A leucine on a target helix, flanked by alanines and a valine, sits at the heart of this binding site. The target is a thioesterase domain-containing protein from Acidovorax, possibly just one domain of it, and the binder is a nanobody. All structures here are computed, as is every verdict on whether binding rises, falls or holds steady.

Target: MNGGVIAAGFDAAFVLAGLGHYDSKVVVTLELSVKFLSLALVNESLAFQAHVVRSAKNFSFAEGFLYQAGTVPAQHLAIATAMVAPAR

Starting nanobody: QVQLQESGGGVVGPGGSLRLACAFSGRAFRGMNIAWFRQTPGEERDFVAAIYPPGAMRSYGDFVEGRFTITRDNAKNTVNLQMNFLKPEDTADYYCAALILLGFIFIFNYWGQGTQVTVSS

This is the structural model for those sequences.
């Protein structure tokens, strides 16, 4: 899986994580930072974890990681952070 | 017209399991991102899980800790959330939502009415 596809997956996950914190139909990414730690195999078992770390009035900070679903313990293949905000 | 209906909520003891279902009616089920959120009174909604078309990629909130699995059944137009090893802090109203993502933006979202999950000690 190439790095651009991984970044798009994190973006979707972080926007979803932020959506719960705003009464808005549109949430946008203001900043996205990704660290690629290991090669990700292209298969159906990849999953993103994402959560809001801190929510401010007009934007939230989120973090998460990419891992192989179904493995225990989950190995982080990539980690990321983002700022997301409701669009007005 | 898109409509969502949650089912499967209830009362369980700690360590128990529940399976929530989100029934989708309307066109274009296969193209929708389906997500679960939860909310306790007086708090913001927390992201629980999402499944992306065609169903290969999934995302989870941090508190899930491998305990929940989201799956999609295209034959029944449903998305299921299998919840295992439930804890009292999982007590909340659980909502499903259908969403359209365009690049870095959510454009549309549709929400269900919610189903209550109570994990009593």
């Amino acid at each position: 899986m190439n790095g651009g596809v991984i970044a798009a997956g994190f973006d979707a996950a972080f926007v979803l994580a932020g959506l719960g914190h705003y009464d808005s139909k549109v949430v946008v990414t203001l900043e996205l930072s990704v660290k690629f730690l290991s090669l990700a195999l292209v298969n159906e078992s990849l999953a993103f974890q994402a959560h809001v770390v801190r929510s401010a009035k007009n934007f939230s900070f989120a973090e998460g990681f990419l891992y192989q679903a179904g493995t225990v313990p989950a190995q982080h293949l990539a980690i990321a952070t983002a700022m997301v905000a409701p669009a007005r | 017209q898109v409509q969502l209906q949650e089912s499967g909520g209830g009362v369980v003891g700690p360590g128990g399991s529940l399976r929530l279902a989100c029934a989708f009616s309307g066109r274009a089920f296969r193209g929708m991102n389906i997500a679960w959120f939860r909310q306790t009174p007086g708090e913001e909604r927390d992201f629980v899980a999402a499944i992306y078309p065609p169903g290969a990629m999934r995302s989870y909130g941090d508190f899930v800790e491998g305990r929940f699995t989201i799956t999609r059944d295209n034959a029944k137009n449903t998305v299921n959330l299998q919840m295992n090893f439930l804890k009292p802090e999982d007590t909340a109203d659980y909502y499903c939502a259908a969403l359209i993502l365009l690049g870095f933006i959510f454009i549309f979202n549709y929400w269900g009415q919610g189903t209550q999950v109570t994990v009593s000690s």

Numbering runs sequentially along each chain, not by an antibody scheme. The leucine is target L16, initially touched by the binder's framework, CDR2 and CDR3. Every substitution is in the binder and is made on the running best, at first the starting design.

What do Y52→K in CDR2 and F106→L in CDR3 do? Y52 rests on target A12 and L16, and F106 on target V15 and L16. The design is predicted to bind more weakly. It has no reliable pose, though a charge may sit badly on this nonpolar helix face.

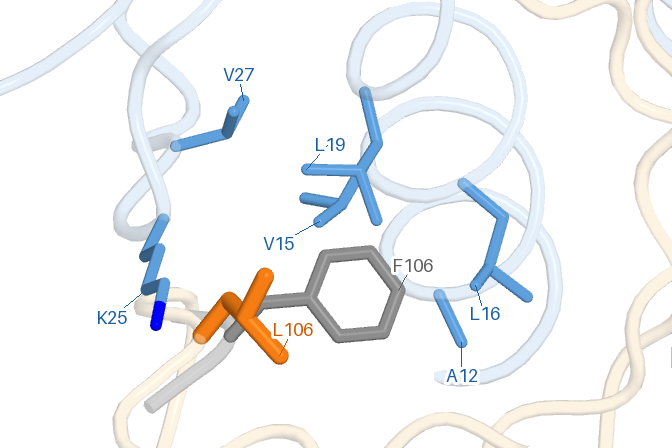
F106→L near target V15 and L16, with the old side chain gray, the new one orange and target residues blue. Dashes in these pictures mark polar contacts in a single prediction; the text counts only contacts that most of the models share.

How do A50→M, Y52→D and R58→L, all in CDR2, fare? Binder A50 grazes target L16, Y52 covers the helix, and R58 hydrogen-bonds to the backbone of target E44 and F48. Predicted binding is greatly reduced. The placement is too uncertain to read, but burying aspartate is a plausible cost.

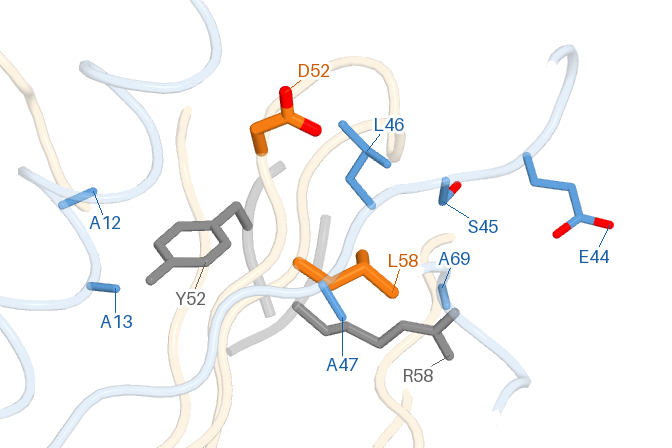
R58→L and Y52→D with target A12, E44 and A47.

What about Y52→F with A56→S? Y52 lies against the helix, while A56 in CDR2 brushes target E44 and L46. Though chemically modest, the pair underperforms in silico. No dependable pose emerges to explain why.

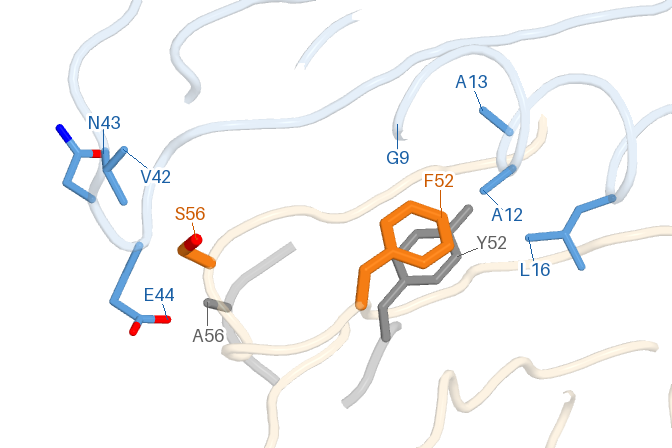
Y52→F and A56→S with target A12, L16 and E44.

Suppose Y52→F comes with L99→N and N109→L in CDR3? Y52 and L99 both touch target L16, and N109 leans on target K25. This is a poorer predicted binder, again without a settled pose. Polar asparagine may be a poor partner for that leucine.

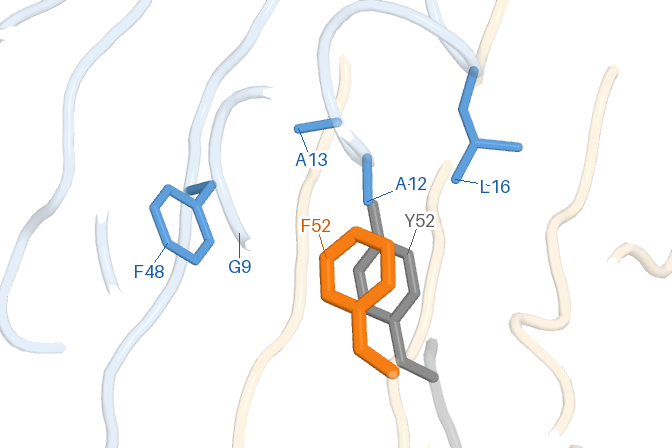
Y52→F with target A12, L16 and F48.

What follows from R58→L, F104→G and N109→V? R58 bonds to the target backbone, F104 in CDR3 packs against target D11 and T29, and N109 meets target K25. Together they are predicted to be harmful. The pose is unresolved, so lost packing or hydrogen bonding is only a guess.

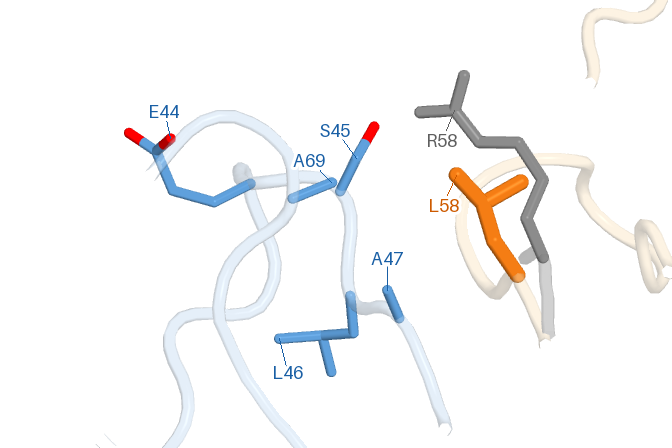
R58→L with target E44, L46 and A47.

How does the binder take A28→G, A56→S and L99→V? A28 in CDR1 has no stable contact, A56 skims target E44 and L46, and L99 packs against target L16. The design outperforms the start in silico and becomes the running best. G28 stays clear, S56 grazes target L46, and V99 lightly touches target L16 and L19. These contacts do not explain the gain.

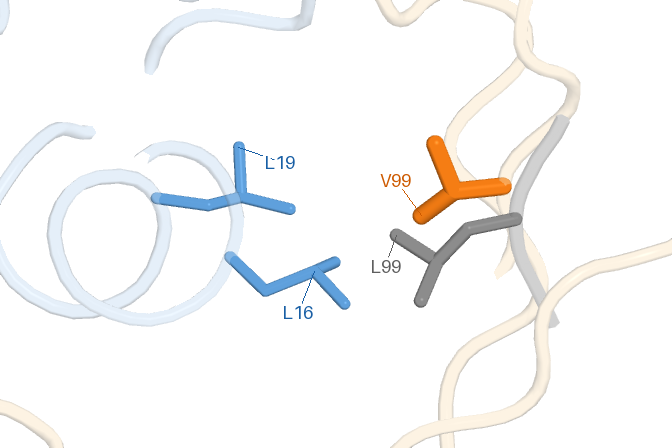
L99→V with target L16 and L19.

Where do S59→L, F104→M and I107→F lead? S59 in CDR2 sits against target F48, while F104 now just reaches target V27, and I107 in CDR3 brushes target K25 and V26. The result is a much poorer predicted binder with no trustworthy pose. Leucine may crowd a space that fits serine.

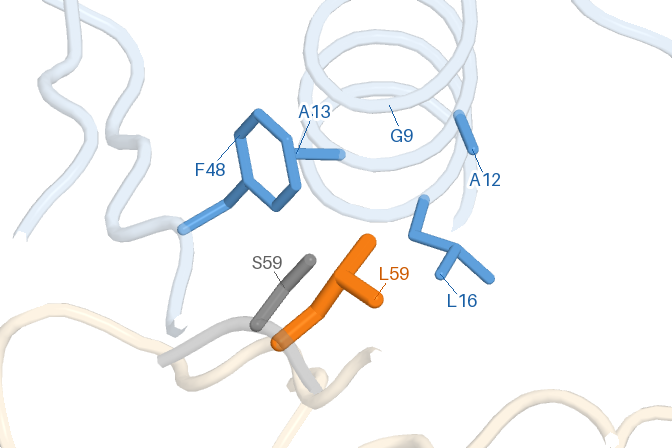
S59→L with target A12, L16 and F48.

What if CDR3 takes L101→F and F106→L? L101 has no lasting contact, and F106 now lies on target A12 and V15. Predicted binding is improved, making this the running best. F101 takes over target A12 and V15, while L106 packs against target V15, L19 and V27 and forms a backbone hydrogen bond with V27. Binder A35 and W111 also gain packing on the helix. Moving the ring probably lets the loop cover both helix and strand, though neither substitution is isolated.

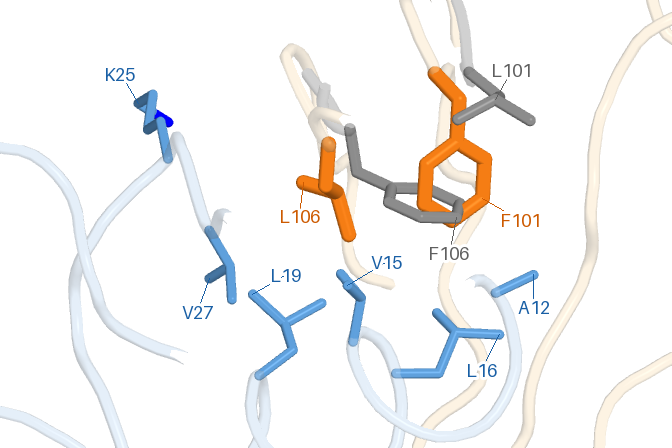
F106→L and L101→F with target A12, V15, L19 and V27.

What comes of Y52→A, F104→L and I107→T? Y52 covers target A12 and L16, F104 rests on target D11, and I107 grazes target K25 and V26. The design is predicted to bind far more weakly. A52 makes no steady contact, L104 shifts to target A8, T107 still only grazes, and binder A35 leaves target L16. Uncovering the helix likely contributes.

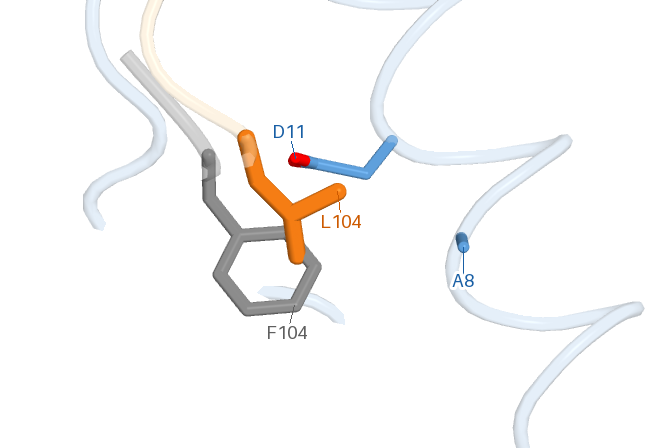
F104→L with target A8 and D11.

How do Y52→F, R58→L and F104→G work together? The old residues touch the target's helix, its E44 and F48 backbone, and its D11, respectively. The combination underperforms badly in silico. F52 keeps the helix contacts and G104 only skims the surface. L58 trades the bond to target E44 for a backbone bond to target L46 and packing on target A47. Binder F37 and R45 lose target G20, so CDR2 may gain its new contacts at the framework's expense.

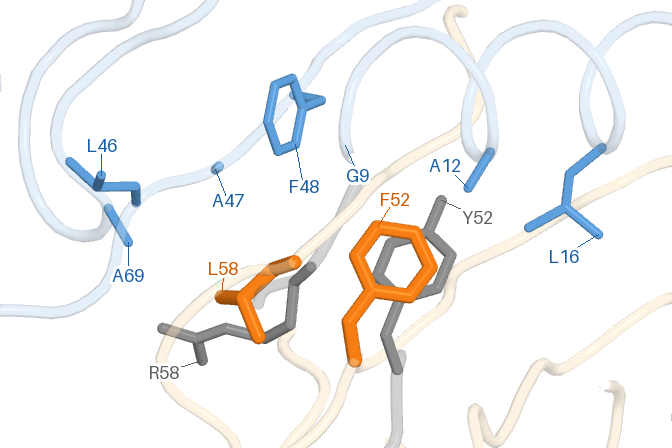
R58→L and Y52→F with target A12, L16, L46 and A47.

What is the effect of S56→T and N109→V? S56 brushes target N43 and L46, while N109 packs on target L19 and hydrogen-bonds to the backbone of target K25. Predicted binding is essentially unchanged, and the running best stays. T56 touches as lightly, and V109 keeps the packing without the bond. Binder W111 gains a hydrogen bond to target S24, perhaps offsetting that loss and others at target G20 and V27.

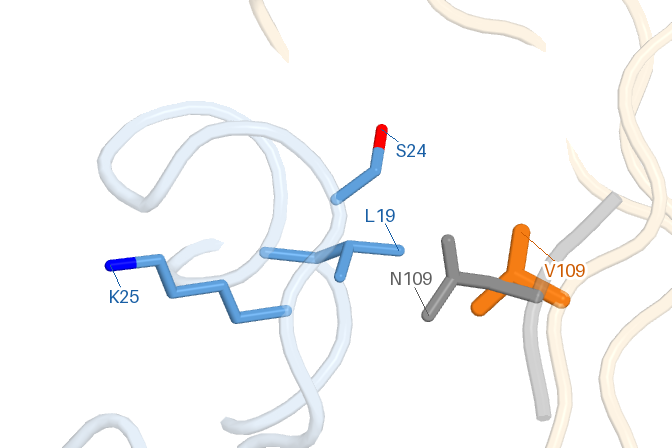
N109→V with target L19, S24 and K25.

What happens with G55→P and M57→L in CDR2? G55 makes no steady contact, and M57 lies on target F48. The pair is predicted to be helpful and is carried forward in the running best. L57 keeps target F48 and adds target M1, while P55 stays off the surface. Wider nonpolar packing, a stiffer loop or both could be responsible.

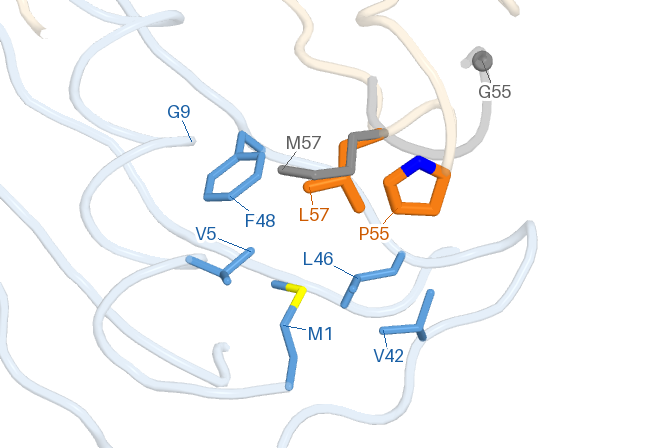
M57→L and G55→P with target M1, L46 and F48.

And Y52→F and R58→L with I100→F? Y52 sits on the helix, R58 pairs its backbone with target F48, and I100 in CDR3 has no regular contact. Predicted binding is sharply reduced. F52 and L58 retain those contacts, L58 adds target A47, and F100 finds no partner, leaving the drop unexplained.

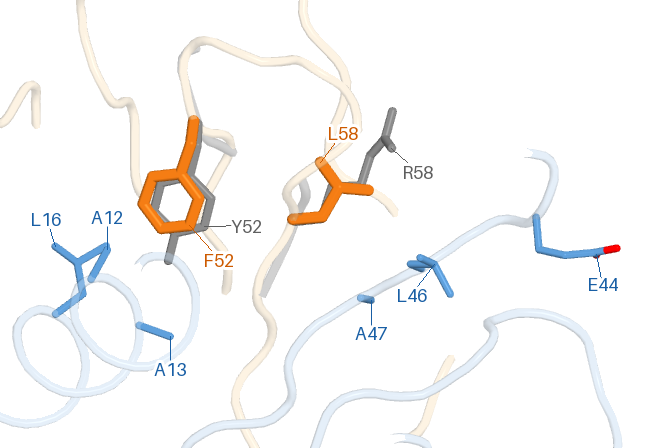
Y52→F and R58→L with target A12, L16 and A47.

How does Y52→F fare alongside I107→P? Y52 packs against target A12 and L16, and I107 skims target K25 and V26. The design is predicted to bind much more weakly. F52 spreads to target A13 and F48, and P107 rests on target V26. However, binder I105 loses target V28, L106 its bond to target V27, and W111 its packing on target L19. Proline may distort CDR3 where it follows the strand.

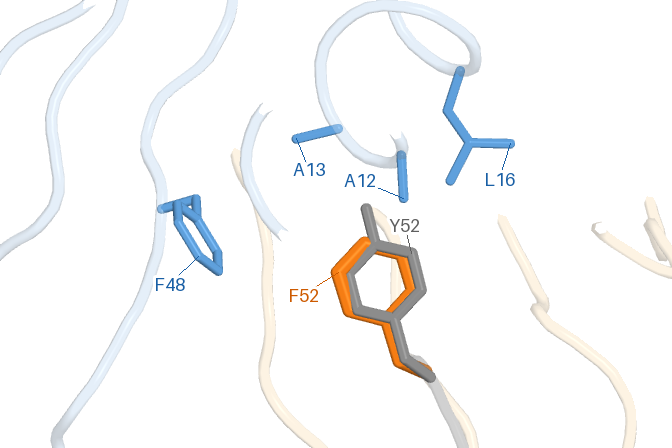
Y52→F with target A12, A13, L16 and F48.

What do R58→K, G103→V and L106→P bring? R58 bonds to target F48, G103 in CDR3 grazes target D11, and L106 packs on target V15, L19 and V27, hydrogen-bonding to the last. The set is predicted to be very harmful. K58 keeps its bond, V103 loses touch, and binder I105 leaves target V28. P106 packs on target V15, V26 and V27 but loses the backbone bond, plausibly because proline has no amide hydrogen to donate.

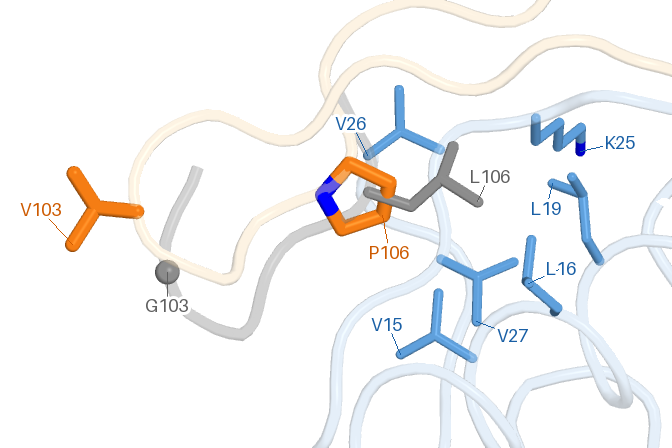
L106→P and G103→V with target V15, L19 and V27.

What about N33→T with R58→L? N33 in CDR1 has no consistent contact, and R58 pairs with the backbone of target F48. This design underperforms the running best in silico. T33 grazes target L16, and binder L58 and S56 gain backbone bonds to target L46, but I105 loses target V28. Tighter CDR2 pairing may come at a cost to CDR3.

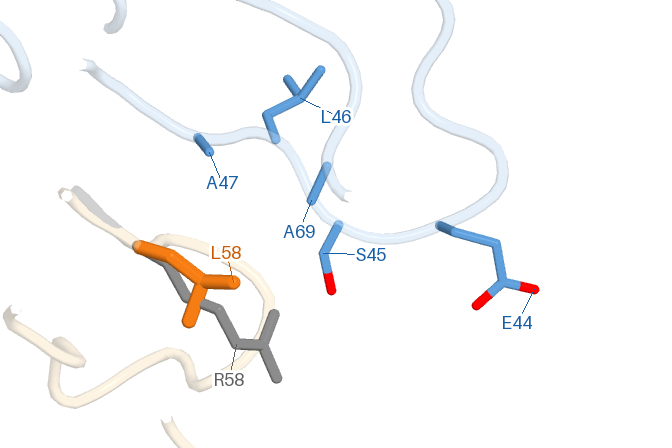
R58→L with target L46 and A47.

How does R58→L combine with N109→V? R58 bonds to target F48, while N109 touches target L19 and bonds to target K25. The design is a poorer predicted binder. L58 again adds target L46 and A47, and V109 keeps only its packing. Since N109→V appeared in an earlier neutral design, suspicion falls on R58→L, though its contacts show no reason.

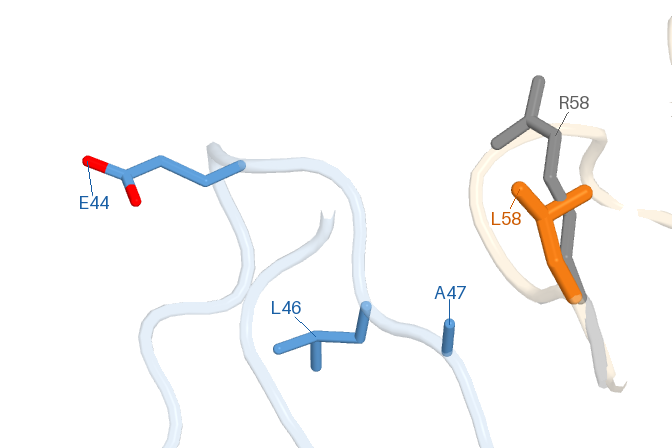
R58→L with target E44, L46 and A47.

What results from F101→R and N109→Q? F101 covers target A12, V15 and L16, and N109 meets target L19 and K25. Predicted binding is reduced. Q109 preserves its contacts, while R101 forms a salt bridge with target D11 and keeps A12 but gives up V15 and L16. An exposed charge pair probably cannot repay the lost nonpolar packing.

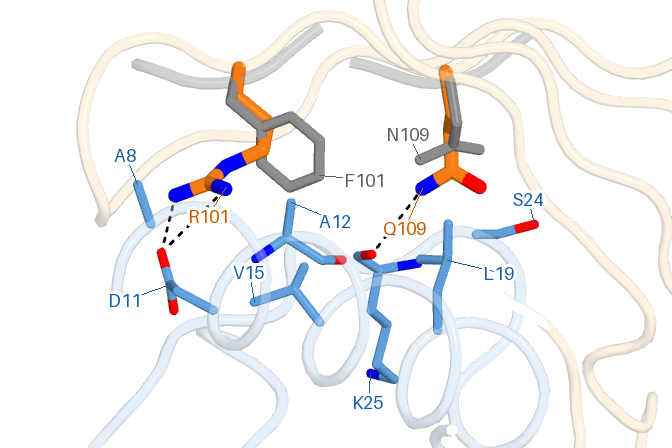
N109→Q and F101→R with target D11, A12, V15 and K25.

The best design overall carries A28→G, G55→P, A56→S, M57→L, L99→V, L101→F and F106→L. It is predicted to bind far more tightly than the start, with moderate confidence in its modelled interface.

Final nanobody: QVQLQESGGGVVGPGGSLRLACAFSGRGFRGMNIAWFRQTPGEERDFVAAIYPPPSLRSYGDFVEGRFTITRDNAKNTVNLQMNFLKPEDTADYYCAAVIFLGFILIFNYWGQGTQVTVSS

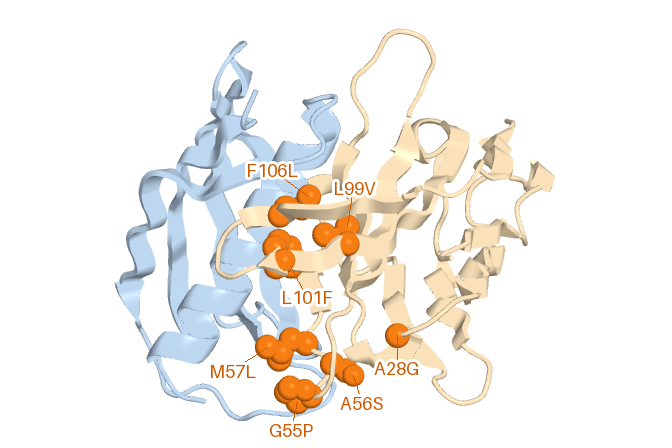
The final complex, with the target pale blue, the binder pale orange and side chains that differ from the start as orange spheres.

The predictions favor nonpolar cover for the target helix at A12, V15, L16 and L19. The binder supplies it through aromatic F37, F47, Y52, F101 and W111 and aliphatic A35, V99 and L106. They also favor backbone pairing on either side: binder R58 and Y60 with target F48 and A50, and binder F104 and L106 with target T29 and V27. Target F48 appears suited by leucine at binder position 57 and a small serine at 59, while position 109 seems more tolerant.

Every design replacing binder Y52, R58 or F104 does worse computationally, even with added contacts, so the predictions favor keeping them, although none is changed alone. They also argue against charges on the helix face and proline at binder positions 106 or 107, where CDR3 runs along the target strand.